The starting design was a 90-residue minibinder directed at a phytanoyl-CoA dioxygenase family protein from the FCB group.

Target sequence: MSIEQLQENGLTGPFELADKSLVDAVCEVGIELQALQRQENIVRQLAGQERQFRTKIDRHMEFKVMRDLCLDDNVKSVVSEHFGNDLFIWGSVFQLKSEGVSENIWHHDRAYENGRDQVNLYDTSNHFSILFALTDIGYGAGRIEYVKGSHQPIDGWNRDMRFVKEVPKLVHDRIGTLTMERGQFTVFHSQIMHRSLPFEYGEPRISLAVRLARKGTQIPDYYPQNPNPAAETQGIARFNPSATFSFD

Starting binder sequence: GKTVEVAFSSDPYAVDLSKVKNLEASPDALTARRTVDGKEYDFVLNGGKVYQVDPVTKEATEVKAKVIYEQSPEDSDDGVDIVIVEAEID

In silico complex, binder last:
């Protein structure tokens, strides 16, 4: 059932966490990191800096509760049949949406961005993402849209841009909608084209996306030649896939 | 000439700015790469101007471009800065 949905659509879910006891603790991490990010960006703006400080990415090595969500029994039930039992986390991001927050335009996740000879965009066997709803993600609260089947090439659609304002008309009838309740999760291939709509109404929403891969998958050192000061100053082990775990 | 859409972002890093010639890139410069008709094109957005980078010489040349999308700084909580332009290429 979930295998067929993931293979056909590139996304399966939402499913319930078997144990929701960690959800509030992980949610608080996201809230505190957002507050830190906002404070730092005020200082940077006053200093004339244009580049945004990012504290909400790749914090999973510092906060064990973020990694523990991935060990949930229902996560295992969905993931292990597709990707086996020996995995590692190679990325994560908190997403917080509230009144005034604009869209995130159509994109796919970071499988391609490490250069031209990096991870194959359409490798559906070895890497994927989980989205955890730490609050409800309501219809008006920055809901997610995705293009069903876009984890595979689609005739007539050149996908060399990671970010686009619009998807072509030929895929408009494939657009699915994702809303979630607190304590649900969704599994999707990293290559699926997706967006979040602007926040229009409802309660603020908080989610955690985690990037996973099967043990032995080559995820190149993220930016070995590109200094990412947020990663270094946050103690992020972004280039270290040592966050391995086993469902066994 | 041709025009193409180019999506710049702070994540990923597409072009090694330390190797680019004829350009003093600011810390806030963004990079992008496109494949058009089997040819690969490297771009830098620096100081509000778009440059094409020669793949062999690494020389930067300013090209005409128009911003068609920019992520609001207040809404930049998705982990990247994004600017999309229409750029003229030869």
């Amino acid at each position: 059932m979930s295998i067929e949905q993931l293979q056909e659509n590139g996304l399966t879910g939402p499913f319930e966490l078997a144990d929701k006891s960690l959800v509030d603790a992980v949610c608080e991490v996201g809230i505190e990191l957002q507050a830190l990010q906002r404070q730092e960006n005020i200082v940077r703006q006053l200093a004339g800096q244009e580049r945004q400080f990012r504290t909400k990415i790749d914090r999973h090595m510092e906060f064990k509760v973020m990694r523990d969500l991935c060990l949930d029994d229902n996560v295992k039930s969905v993931v292990s049949e597709h990707f086996g039992n020996d995995l590692f986390i190679w990325g994560s991001v908190f997403q917080l949406k509230s009144e005034g927050v604009s869209e995130n335009i159509w994109h796919h996740d970071r499988a391609y961005e490490n250069g031209r000879d990096q991870v194959n965009l359409y490798d559906t066997s070895n890497h994927f993402s989980i989205l955890f709803a730490l609050t409800d993600i309501g219809y008006g609260a920055g809901r997610i849209e995705y293009v069903k089947g876009s984890h595979q090439p689609i005739d007539g659609w050149n996908r060399d841009m990671r970010f686009v304002k619009e998807v072509p008309k030929l895929v408009h009838d494939r657009i699915g909608t994702l809303t979630m309740e607190r304590g649900q999760f969704t599994v999707f291939h990293s290559q699926i084209m997706h967006r979040s709509l602007p926040f229009e109404y409802g309660e603020p929403r908080i989610s955690l996306a985690v990037r996973l891969a099967r043990k032995g998958t080559q995820i190149p050192d993220y930016y070995p030649q590109n200094p990412n000061p947020a990663a270094e100053t946050q103690g992020i082990a972004r280039f270290n896939p040592s966050a391995t775990f086993s469902f066994d | 000439g041709k025009t193409v859409e180019v999506a710049f972002s702070s994540d990923p890093y597409a072009v090694d700015l330390s190797k680019v010639k004829n350009l003093e890139a600011s810390p806030d410069a963004l990079t992008a790469r496109r494949t058009v008709d089997g040819k690969e094109y490297d771009f830098v957005l620096n100081g509000g101007k778009v440059y094409q980078v020669d793949p062999v010489t690494k020389e930067a040349t300013e090209v005409k471009a128009k911003v068609i999308y920019e992520q609001s700084p207040e809404d930049s909580d998705d982990g990247v800065d994004i600017v999309i332009v229409e750029a003229e290429i030869d």

The binder lay mainly against target loops. Its A7, S9, V80 and I82 gathered around target F163, while its R34 and T35 met target D160. An acidic binder loop, running from P73 to D81, faced target R54, K56, K97 and V101 to N104.

All structures and outcomes here come from computational prediction, and none was confirmed by experiment. Each variant was compared with its parent, the best design up to that point.

## Variant 1: R34I and D81S

Binder R34, in the second strand, lay against target D160 and M161 and formed a salt bridge with D160. Binder D81, in the acidic loop, paired with target R54. Following R34I and D81S, predicted binding was reduced.

I34 only grazed M161, and S81 found no lasting partner. Losing the charge pairs probably explained the decline, although the cost could not be divided between the swaps.

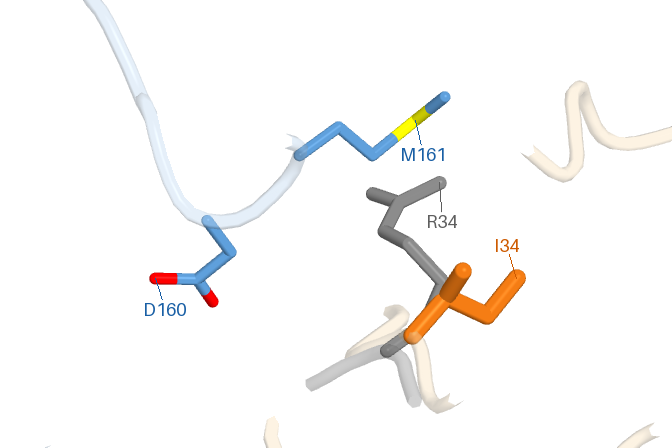
R34I is shown with target D160 and M161, with the old side chain gray, the new one orange and target residues blue, as in all the close-ups. Dashes in these pictures mark polar contacts in a single prediction; the text counts only contacts that most of the models share.

## Variant 2: S76G and I82V

Binder S76 hydrogen-bonded to target R54, and binder I82, in the seventh strand, rested on target F163. Together, S76G and I82V were judged roughly neutral for predicted binding.

G76 hardly reached R54, whereas V82 kept the F163 contact. Either both swaps mattered little or their effects offset each other. Neither was carried forward from this variant.

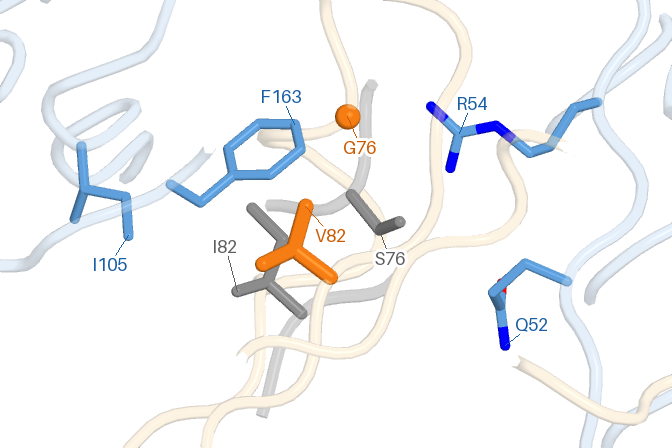
I82V and S76G are shown with target Q52, R54, I105 and F163.

## Variant 3: Y13P

Binder Y13, in the loop after the first strand, leaned on target Y223. In predicted binding, Y13P against the parent was about a tie.

P13 touched target Q225 instead, suggesting that the aromatic ring was dispensable here. The starting design remained the parent.

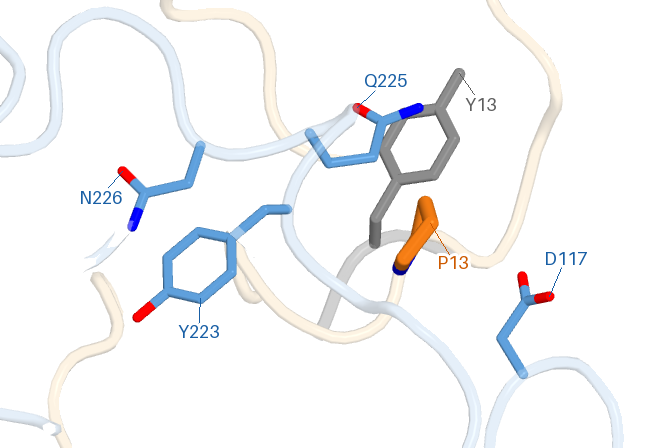
Y13P is shown with target D117, Y223, Q225 and N226.

## Variant 4: D28E and D78E

Binder loop residue D28 touched target E50 and R51 and hydrogen-bonded to the R51 backbone, its charge close to the like charge of E50. Binder D78 lay against target N104. Predicted binding after D28E and D78E improved.

E28 stayed on R51 without the close approach to E50. E78 formed salt bridges with target R162 and R211, hydrogen-bonded to H107 and touched F163, despite the nearby acidic D109. Its extra methylene plausibly brought the carboxylate within reach of the arginines, though relief of repulsion at position 28 may also have helped. Both swaps entered the new parent.

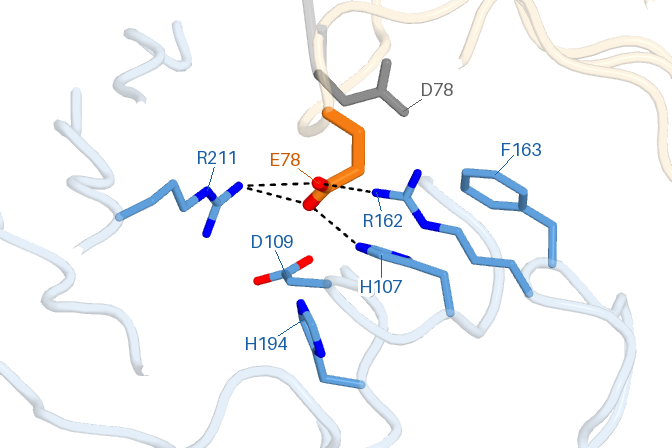
D78E is shown with target H107, D109, R162, F163, H194 and R211, with the old binder overlaid on the new pose.

## Variant 5: D77N

In the new parent, binder D77 formed a salt bridge with target K97, a hydrogen bond with S196, and backbone hydrogen bonds with Q95 and N104. Following D77N, modelled binding was weaker.

N77 retained only contact with Q95. Asparagine is nearly the same shape as aspartate but uncharged, so the carboxylate probably held this polar network together.

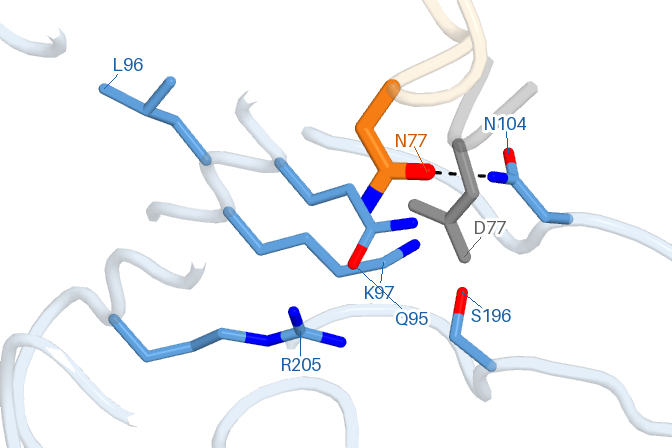
D77N is shown with target Q95, L96, K97, N104, S196 and R205.

## Variant 6: D77T

The same binder aspartate, with its links to target Q95, K97, N104 and S196, was swapped for threonine. The computed verdict on D77T was that it destabilized binding.

T77 touched Q95 and hydrogen-bonded to N104, but engaged neither K97 nor S196. Binder E78 also lost its salt bridge to target R162. Both neutral replacements thus pointed to a need for negative charge, and D77 stayed.

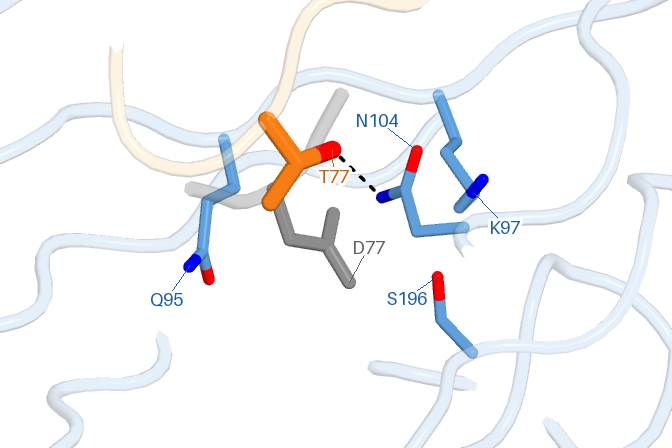
D77T is shown with target Q95, K97, N104 and S196.

## Variant 7: P12S

Binder loop residue P12 rested against target Y222. Between P12S and the parent, predicted binding was essentially even.

S12 made no persistent contact, while neighbouring binder Y13 settled against target Y223. The proline contact apparently contributed little or was compensated. The parent was kept.

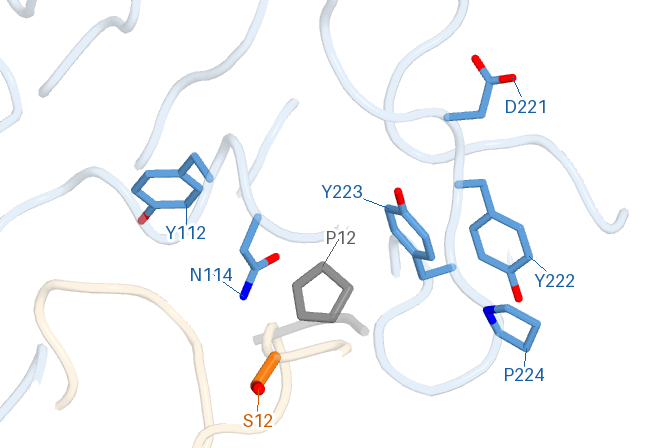
P12S is shown with target Y112, N114, D221, Y222, Y223 and P224.

## Variant 8: E78N

Binder E78 bridged target R162 and R211 and touched H107 and F163. After E78N, binding was predicted to decline.

N78 only skimmed target V93, N104, H107 and F163. Shorter and neutral, it could form no salt bridges, which probably accounted for the loss. This single swap supported a role for E78 in the earlier gain.

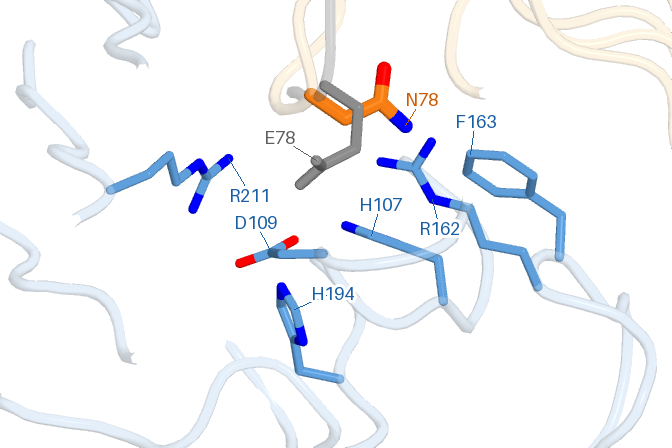
E78N is shown with target H107, D109, R162, F163, H194 and R211.

## Variant 9: Y13R

In the current parent, binder Y13 lay against target N114. Following Y13R, predicted binding was enhanced.

R13 made only glancing contact with target E113 and N226, and binder I84 gained a contact with target K165. A loose attraction to E113 was conceivable, but the contacts did not clearly explain the gain. Y13R was carried forward.

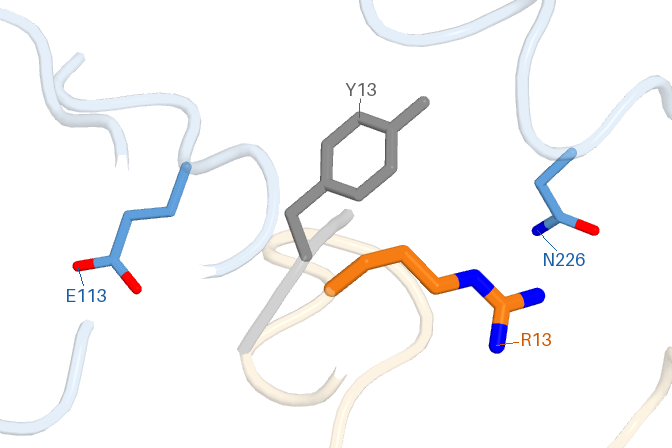
Y13R is shown with target E113 and N226, with the old binder overlaid on the new pose.

## Variant 10: E28S and E78Q

Binder E28 now formed a salt bridge with target R51, and binder E78 with target R162 and R211. E28S with E78Q was predicted to be strongly destabilizing for binding.

S28 scarcely met target E50, and Q78 only brushed its surroundings, including both arginines. Glutamine preserves the length of glutamate, so reach without charge seemed insufficient. The simultaneous loss of the R51 pairing prevented assigning the whole decline to position 78.

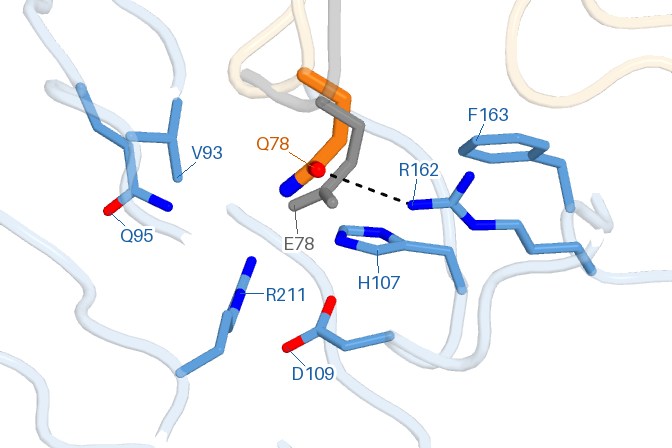
E78Q is shown with target V93, Q95, H107, D109, R162, F163 and R211.

## Variant 11: D11G and P12D

Binder D11 formed a salt bridge with target R162, touched Y112 and hydrogen-bonded to Y222. Binder P12 lay against target E113 and R162. With D11G and P12D set against the parent, the predicted advantage went to the parent.

G11 and D12 made only faint contacts, with target Y223 and N114 respectively. Moving the acid along by one residue did not preserve the R162 pairing. Introducing glycine while removing proline may also have loosened the loop.

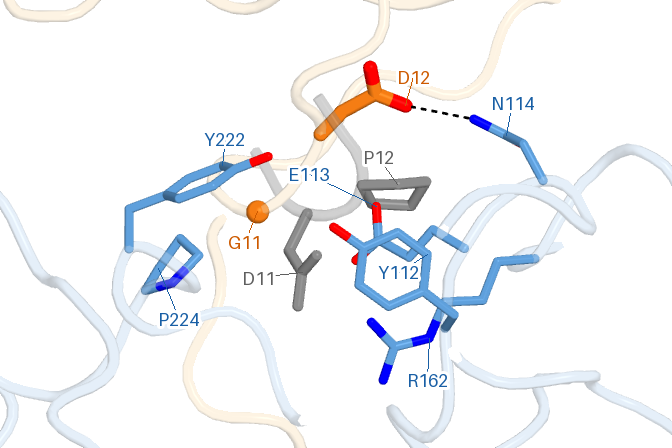
D11G and P12D are shown with target Y112, E113, N114, R162, Y222 and P224.

## Variant 12: R33Q and E74L

Binder R33, in the second strand, lightly touched target G115, R116 and D160. Binder E74, in the acidic loop, was similarly marginal to target Q52 and K56. Modelled binding after R33Q and E74L fell sharply.

Q33 rested on R116, L74 grazed target Q45, and the binder shifted its pose. The sparse original contacts did not explain so large a loss, and neither swap was tested alone.

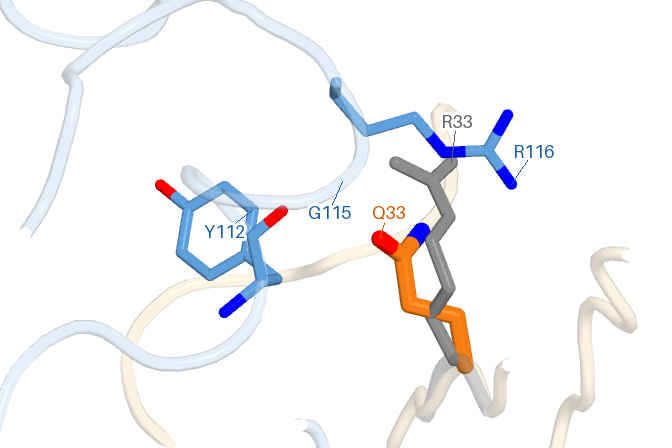
R33Q is shown with target Y112, G115 and R116, with the old binder overlaid on the new pose.

## Variant 13: I82V

Binder I82, which rested on target F163, was this time shortened on its own. Following I82V, predicted binding was stronger.

V82 kept that contact. Elsewhere, binder E40 gained a salt bridge with target R116, and binder Q71 and P73 gained hydrogen bonds involving the backbone at target I105 and R54, respectively. The smaller side chain may have let the surfaces settle together. The earlier neutral result had involved S76G and a different parent, either of which could have masked a benefit. I82V was carried forward.

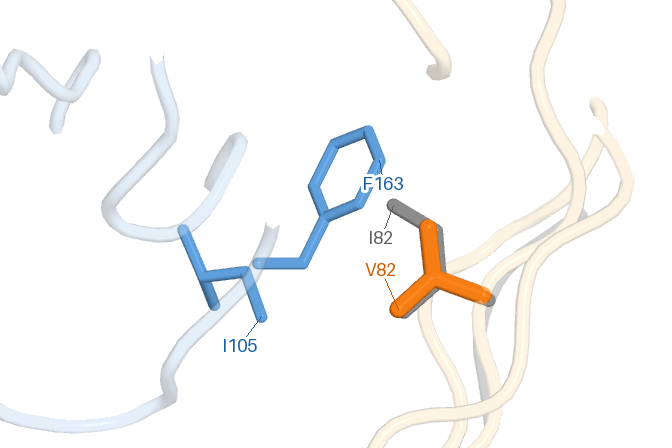
I82V is shown with target I105 and F163.

## Variant 14: V80F

Binder V80, in the acidic loop, also sat against target F163. V80F was computed to be highly destabilizing for binding.

F80 touched both R162 and F163, but binder P12 lost its contact with R162 and binder Q71 no longer rested on target N104. The large ring probably crowded a space suited to valine, disturbing the surrounding fit.

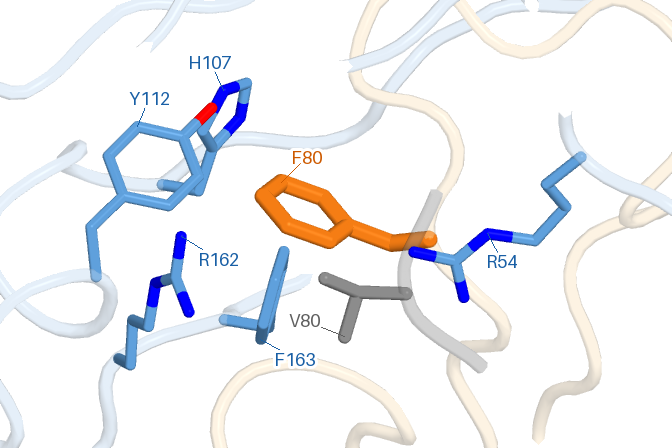
V80F is shown with target R54, H107, Y112, R162 and F163.

## Variant 15: D81E

Binder D81 formed salt bridges with target R51 and R54. Comparing D81E with the parent gave the parent a large advantage in predicted binding.

E81 held no stable target contact despite retaining the charge, and binder P73 lost its backbone hydrogen bond to R54. The shorter aspartate apparently placed its carboxylate where the arginines could use it. Serine, in the first variant, had likewise failed to engage R54.

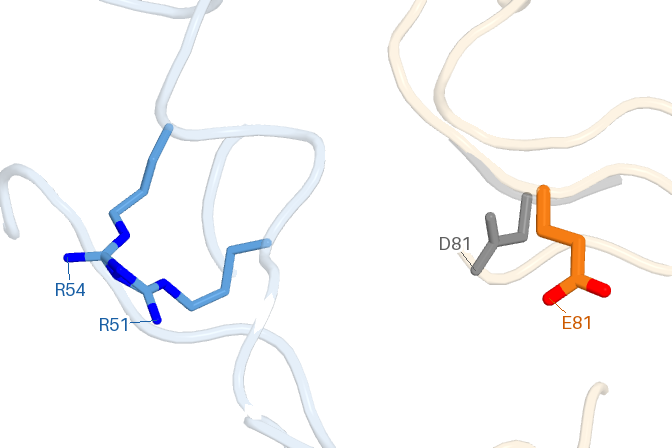
D81E is shown with target R51 and R54.

## Variant 16: Q71Y and D75T

Binder loop residue Q71 touched target N104 and hydrogen-bonded to the I105 backbone. Binder D75 touched target V101 and hydrogen-bonded to S102 and N104. After Q71Y and D75T, expected binding was greatly reduced.

Y71 hydrogen-bonded to N104, T75 retained only the V101 contact, and the pose moved. Lost bonds to S102 and I105 probably weakened the hold on this target loop, though the two swaps could not be separated.

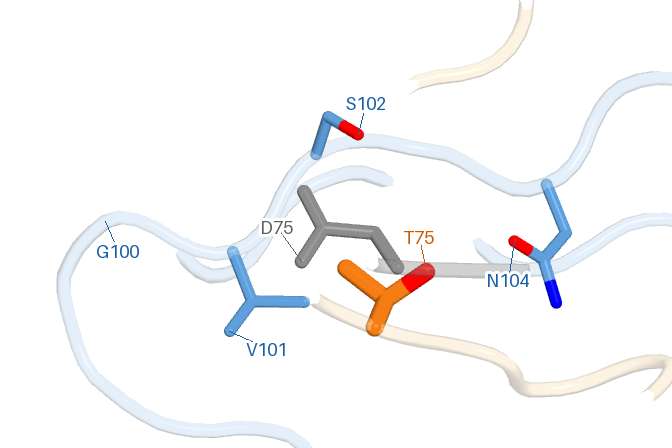
D75T is shown with target G100, V101, S102 and N104.

## Variant 17: V80D

Binder V80, the nonpolar neighbour of target F163, was swapped for aspartate. Following V80D, predicted binding was much weaker.

D80 still touched F163, and it added a salt bridge with target R162 and a backbone hydrogen bond with R54. The binder's links from E40 to target R116 and from Y69 to target E103 were lost. Stripping water from a carboxylate beside an aromatic ring may have cost more than the new bonds returned. Together with V80F, this suggested a site for a small nonpolar side chain.

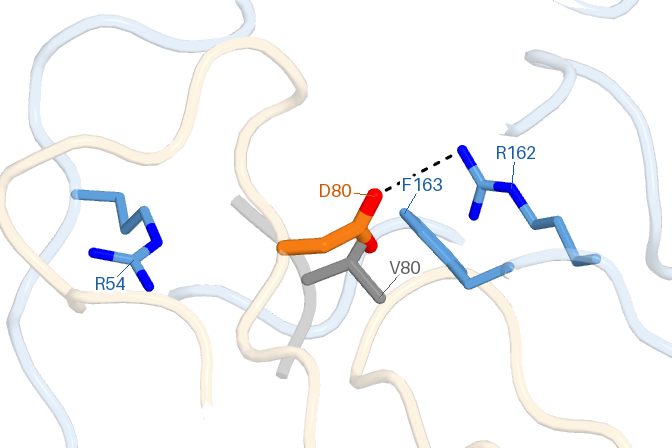
V80D is shown with target R54, R162 and F163.

## The final design and what the target favored

The best design overall was variant 13, carrying Y13R, D28E, D78E and I82V. Its predicted binding was far better than that of the starting design, and its interface was modelled with confidence.

Final binder sequence: GKTVEVAFSSDPRAVDLSKVKNLEASPEALTARRTVDGKEYDFVLNGGKVYQVDPVTKEATEVKAKVIYEQSPEDSDEGVDVVIVEAEID

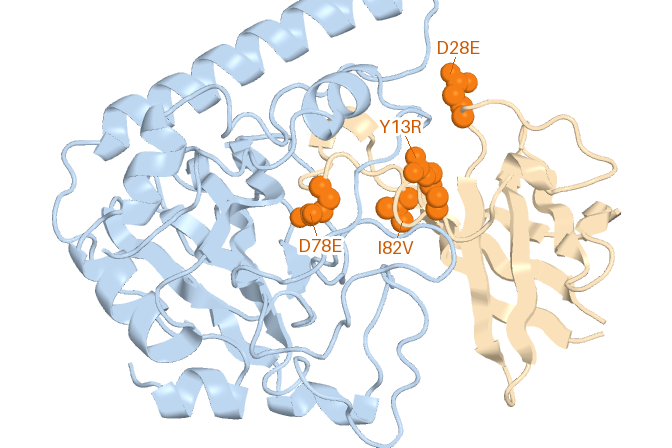
The whole final complex is shown with the target pale blue, the binder pale orange and the side chains that differ from the start as orange spheres.

The predictions favored acidic binder residues of the appropriate length facing the target's basic groups: aspartate at 77 for K97 and S196, glutamate at 78 for R162 and R211, and aspartate at 81 for R51 and R54. Around target F163 they favored compact nonpolar side chains, with valine at binder positions 80 and 82. Arginine was preferred at 13, for unclear reasons.

Evidence from paired swaps, and therefore less specific, supported keeping binder D11 near target R162, E28 near R51, R34 near D160, and Q71 and D75 along the target loop from V101 to I105. The predictions argued against neutralizing 77 or 78, lengthening 81, placing bulk or negative charge at 80, and assuming that lightly contacting residues such as binder R33 and E74 could be changed freely.